Antibody side-chain swaps against a response regulator

The target is a response regulator from Hyphomicrobiales, possibly a single domain of it: MTQSVPLLVVEDEALLLLDVQDGLEGAGYAVLGAASGREALALMDIHLDSIRALVTDIDIGSDSITGWDLAQRAREAKPHLPVIYMTGASADQWTSRGVPHSVLLHKPFASAQLITAVSQLLNSSTDIAAGPGTE

The starting Fv, with heavy chain (HC) and light chain (LC) each numbered sequentially: VH: QVQLKQSDAELVKPGASVKISCKASGYKFTGVLSHWVKQKPEQGLDWIGYIYPEDDEPKYNEKFKDKVTLTADKSSSTASMHLNSLTSEDSAVYFCKRRQNMKVYWGQGTTLTVSS VL: DILMTQSHKFMSTSVGDRVSITCKASQDVYIFLAWYQQKPGRSPKVLIYSASKRPTGVPDRFTGSGSGTDFTLTISNVQSEDLTDYFCQQSKGNLQTFGVGTKLELK

None of these binders has been made or tested, so all structures and binding effects are predictions.

LC N94, in CDR-L3, only grazes target E39. What does LC N94→L do? The predicted effect is neutral, and the starting sequence remains the working design. Leucine packs against target E39, A42 and L43, but HC D55 loses a hydrogen bond to target S64 and LC S91 leaves target I46. Gains and losses may cancel.

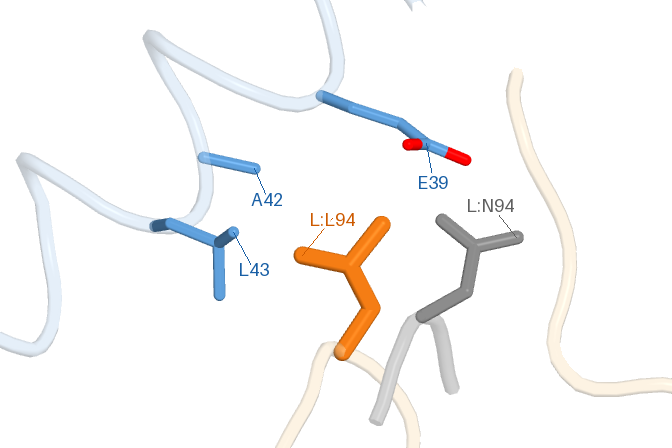
LC N94→L with target E39, A42 and L43, showing the old side chain in gray, the new in orange and the target in blue. In every panel, a dashed line is a polar contact in that particular model; the text follows the consensus of the predictions, so the two can differ.

HC Y50, in CDR-H2, rests against R38 and A42 on a target helix. How does HC Y50→K fare? The swap is computed to be strongly unfavorable, with no reliable pose. Lysine probably cannot replace the ring's broad packing surface, and it brings positive charge toward target R38.

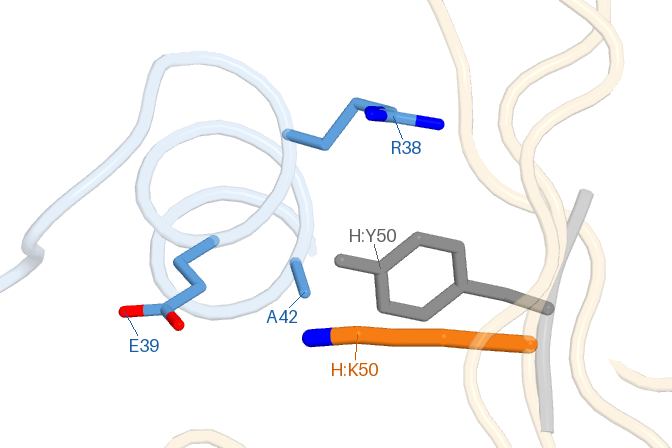
HC Y50→K, overlaid on the earlier design's pose, with target R38, E39 and A42.

HC E54, also in CDR-H2, has no lasting contact with the target. Does HC E54→D matter? It is expected to help, and it enters the working design. Aspartate keeps the charge on a shorter side chain and makes no steady contact either. Nearby HC E57 now packs against target R38, so the loop may settle differently, but the contacts offer no firm explanation.

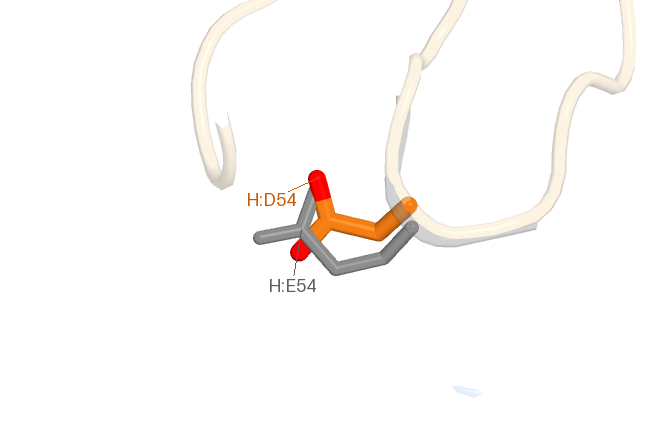
HC E54→D, with no target residue near enough to draw.

HC L33, in CDR-H1, sits against the target's helical L41 and A42. What follows from HC L33→R? The modelled interface deteriorates sharply, and the antibody cannot be placed with confidence. A long, charged side chain likely suits this nonpolar patch poorly, particularly with target R38 close by.

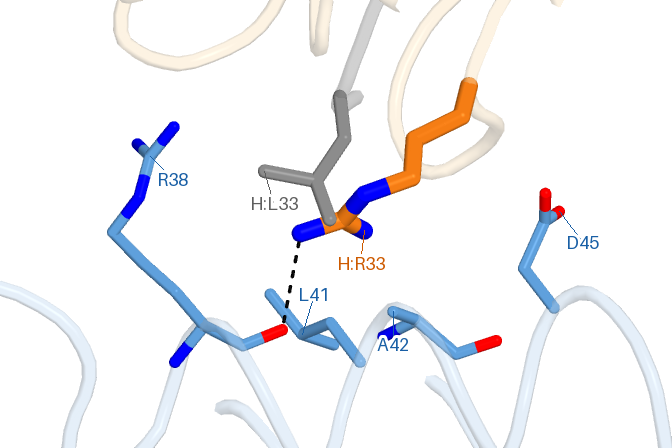
HC L33→R with target R38, L41, A42 and D45.

LC I31, in CDR-L1, touches Q3 and P6 near the target's N-terminus. What about LC I31→P? This variant is a better predicted binder and becomes the working design. Proline packs against A30 on a target strand. Elsewhere, HC K28 gains a salt bridge to target E76, while HC H35 and HC R99 add packing against target D45 and L48, respectively. Proline restricts the backbone and may hold the loop in a shape that seats the antibody better.

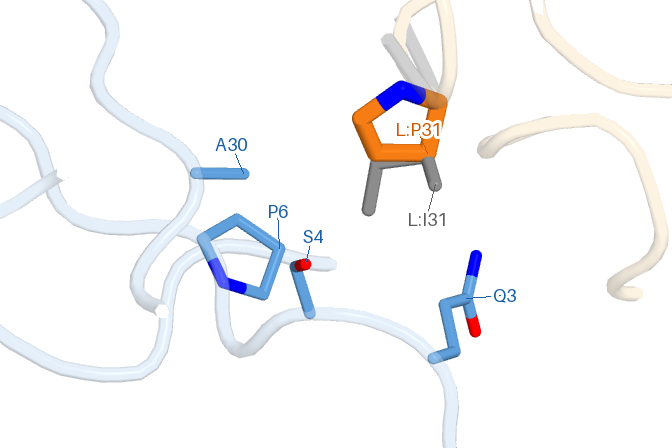
LC I31→P with target Q3, S4, P6 and A30.

HC L33 still covers target L41 and A42. How does the smaller side chain of HC L33→V do? The predicted effect is strongly negative, and no dependable pose emerges. Valine is nonpolar too, but it is shorter and branches next to the backbone, so it may lack leucine's reach.

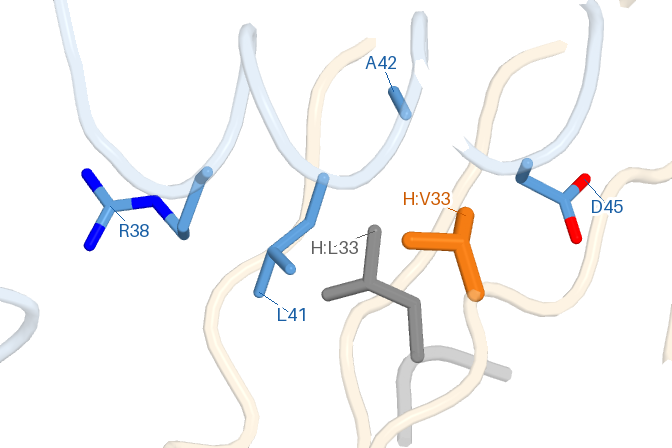
HC L33→V with target R38, L41, A42 and D45.

LC P31 now lies against target A30. What happens with LC P31→R? It is expected to hurt badly. Arginine hydrogen-bonds to the backbone of target S4, but the A30 contact goes, as does the packing of HC H35 against target D45. One polar bond apparently cannot replace a compact nonpolar fit.

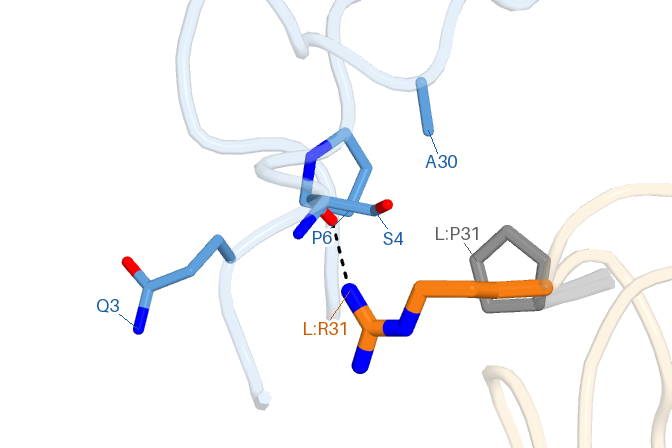
LC P31→R with target Q3, S4, P6 and A30.

HC M102, in CDR-H3, packs against target L48, D49, A77 and K78, while LC P55, in CDR-L2, makes no steady contact. What do HC M102→L and LC P55→K do together? The modelled interface improves, and both swaps join the working design. Leucine keeps all four of methionine's partners, and lysine lies against target D49 and forms a salt bridge with it. That charge pair is a plausible source of the gain, although neither swap is tried alone.

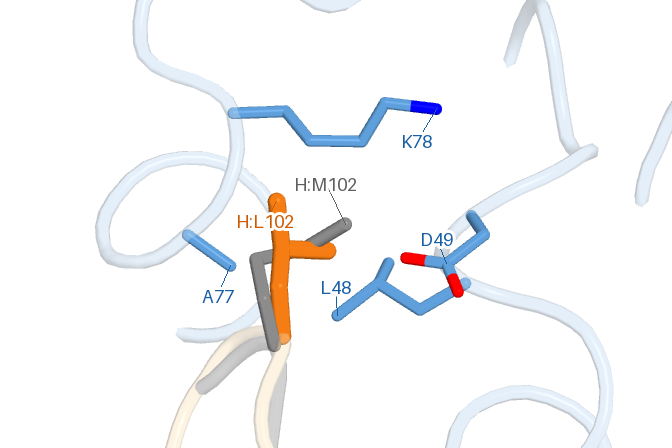
HC M102→L with target L48, D49, A77 and K78.

HC G31, in CDR-H1, hydrogen-bonds through its backbone to target R73, and HC K103, in CDR-H3, has no stable partner on the target. How does HC G31→Y with HC K103→E compare? The pair is computed to be unfavorable. Tyrosine keeps the bond and adds packing against target L41 and D69, while glutamate finds no partner. HC H35 stops packing against target D45, but this variant alone cannot show which swap is responsible.

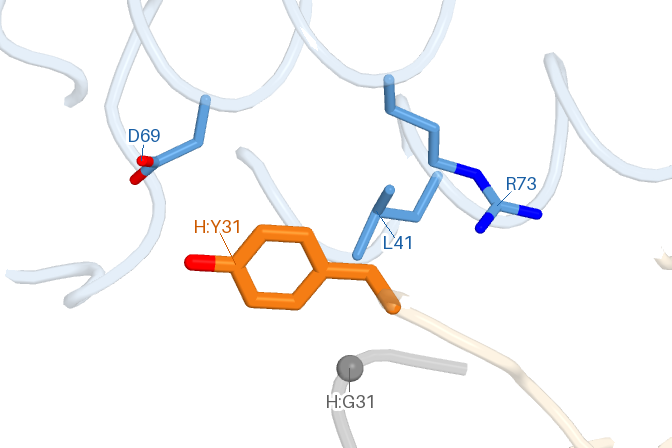
HC G31→Y with target L41, D69 and R73.

Framework residue LC Y49 lies against target D49 and S50, and HC L33 against target L41 and A42. What comes of combining HC L33→V and LC Y49→K? The result is a poorer predicted binder. Valine has a definite position this time, touching target A42 and D45 but missing L41. Lysine forms a salt bridge with target D49 and a hydrogen bond to the backbone of target I46. Further salt bridges appear, but HC H35 loses its packing on target D45, and HC N101 leaves target A77. The added charge pairs seem not to repay the lost packing, though lysine's own share is unclear.

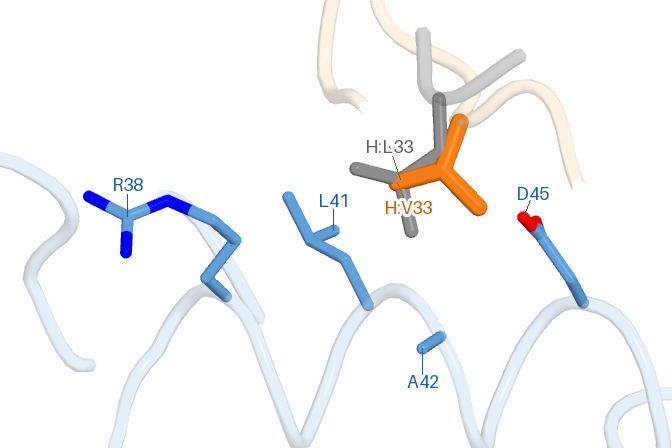
HC L33→V with target R38, L41, A42 and D45.

HC G31 still offers just its backbone bond to target R73. What does HC G31→Y do alone? The predicted effect is negative. Tyrosine again keeps that bond and packs against target L41 and D69, so it can cause a setback without HC K103→E. The contacts do not explain why. The loop may need glycine's backbone freedom or small size.

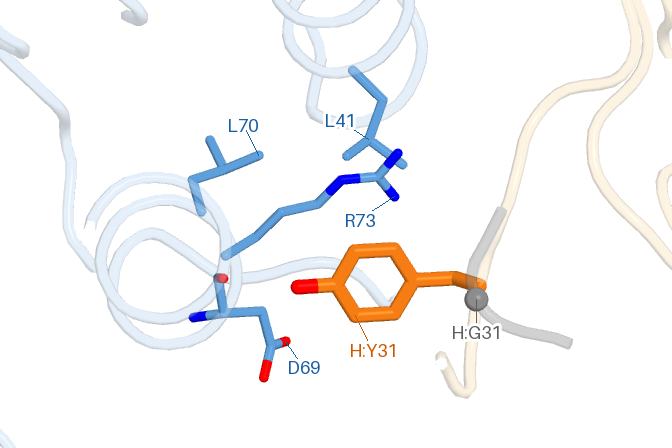
HC G31→Y with target L41, D69, L70 and R73.

LC S52, in CDR-L2, just brushes target Q3. Does LC S52→T change anything? The variant is computed to be about equal, and the working design stands. Threonine makes no steady contact, and LC Y30 and LC S50 both let go of target Q3. Contacts with this terminal residue probably contribute little.

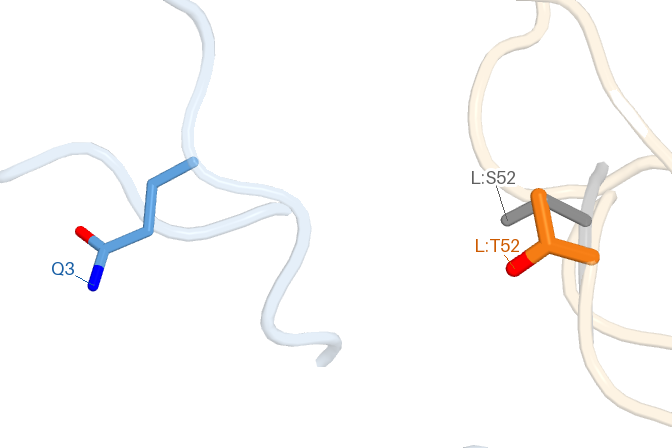
LC S52→T with target Q3.

LC F32, in CDR-L1, nestles among target P6, A30, L32 and H47, where strands meet a helix. What is the effect of LC F32→H? It is computed to be highly unfavorable, leaving no trustworthy pose. Histidine retains a ring, but a smaller and more polar one, likely a poor match for this mostly hydrophobic patch.

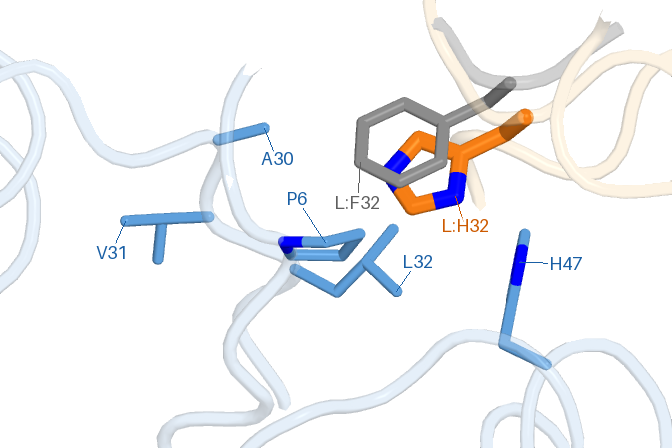
LC F32→H, overlaid on the earlier design's pose, with target P6, A30, V31, L32 and H47.

HC D55, in CDR-H2, forms a salt bridge with target R38. How does HC D55→M turn out? The modelled interface deteriorates markedly. Methionine packs against target R38 and I65 but cannot pair with the arginine's charge. HC Y52 also loses its packing on R38, and LC K53 comes near the like-charged target R52. New hydrogen bonds elsewhere apparently do not make up for the missing acid.

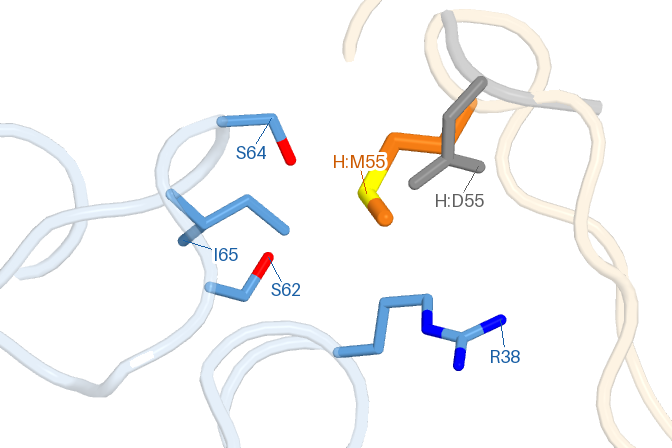
HC D55→M with target R38, S62, S64 and I65.

LC Y30, in CDR-L1, touches target Q3, while HC L33 covers target L41 and A42. Where do HC L33→Q and LC Y30→P lead? This variant is a far poorer predicted binder, with no convincing pose. Glutamine puts a polar amide on a nonpolar patch, which fits the other losses at HC position 33. Proline could also distort its loop, and the two effects cannot be separated.

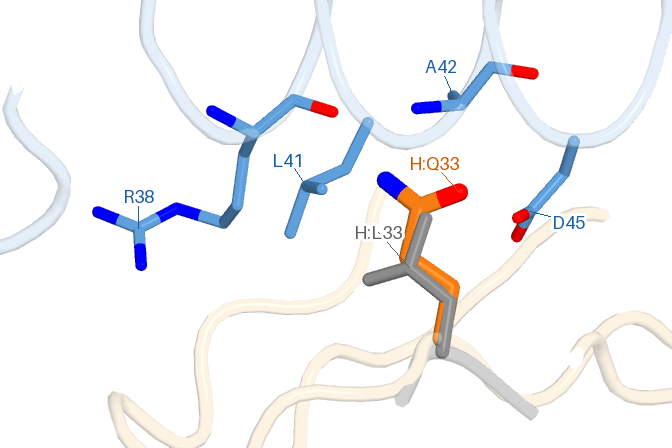
HC L33→Q, overlaid on the earlier design's pose, with target R38, L41, A42 and D45.

HC N101, in CDR-H3, packs against target A77, and LC S52 skims target Q3. What do HC N101→V and LC S52→I bring? The predicted effect is negligible, and neither is kept. Valine retains the A77 contact and isoleucine finds no steady partner, while HC L102 slips away from target L48 and D49. A nonpolar side chain beside A77 may offset that loss, but this is uncertain.

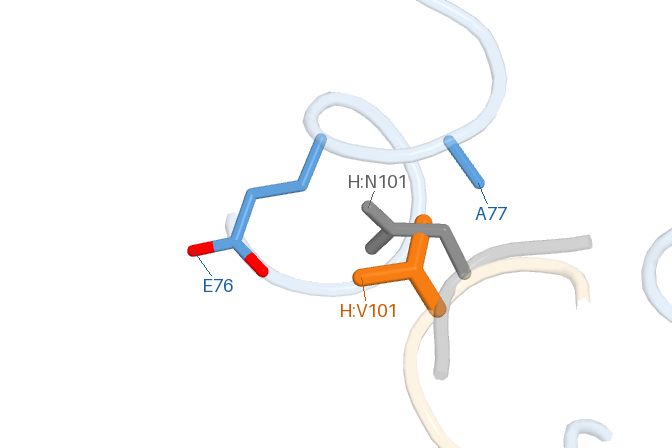
HC N101→V with target E76 and A77.

HC L102 spans target L48, D49, A77 and K78, and LC Y49 covers target D49 and S50. What happens with HC L102→K plus LC Y49→R? Together they are expected to hurt. Lysine keeps only the A77 contact, and arginine trades tyrosine's packing for a hydrogen bond to the backbone of target I46. LC K55 also loses its salt bridge to target D49. Lost packing and crowded positive charges could both contribute, and neither swap can be singled out.

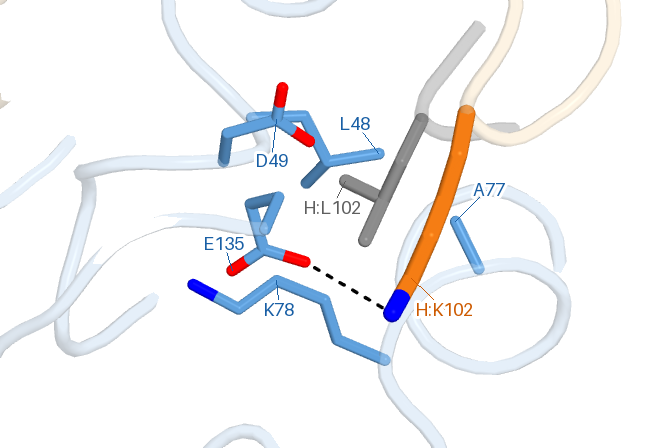
HC L102→K with target L48, D49, A77, K78 and E135.

The best design overall carries HC E54→D, HC M102→L, LC I31→P and LC P55→K. It is a much better predicted binder than the start, and its interface is modelled with moderate confidence.

Its sequence is: VH: QVQLKQSDAELVKPGASVKISCKASGYKFTGVLSHWVKQKPEQGLDWIGYIYPDDDEPKYNEKFKDKVTLTADKSSSTASMHLNSLTSEDSAVYFCKRRQNLKVYWGQGTTLTVSS VL: DILMTQSHKFMSTSVGDRVSITCKASQDVYPFLAWYQQKPGRSPKVLIYSASKRKTGVPDRFTGSGSGTDFTLTISNVQSEDLTDYFCQQSKGNLQTFGVGTKLELK

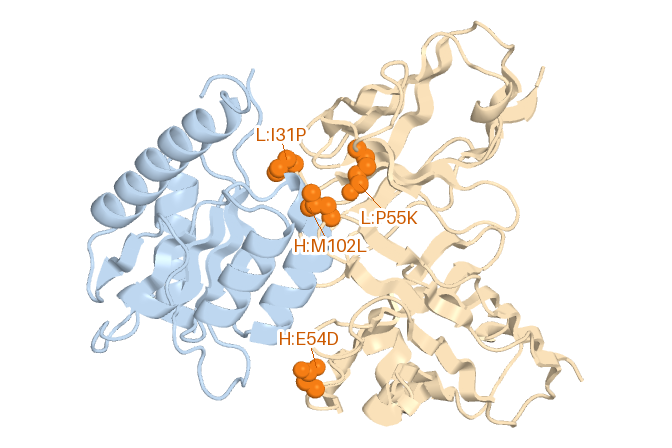
The final complex, with the target pale blue, the binder pale orange and the side chains that differ from the start as orange spheres.

For this target, the predictions favor well-fitted hydrophobic packing flanked by matched charges. They favor leucine at HC 33 over target L41 and A42, tyrosine at HC 50 beside A42, and phenylalanine at LC 32 among target P6, A30, L32 and H47. Proline suits LC 31, glycine suits HC 31, and aspartate does better than glutamate at HC 54. Target R38 appears to want an acid at HC 55, with HC E57 supplying a second salt bridge. Around target D49, the favored combination is leucine at HC 102, tyrosine at LC 49 and lysine at LC 55, though the evidence comes from paired swaps. HC H35 and HC R99 at target D45, and LC S91 at target H47, provide hydrogen bonds that no swap tests directly.

The predictions argue against putting charged or polar side chains on the nonpolar patches, shortening HC L33, adding bulk at HC 31 or removing the charge of HC D55. The swaps tried at LC 52 and LC 94 bring no predicted gain, and extra contacts alone are an unreliable sign of a better design.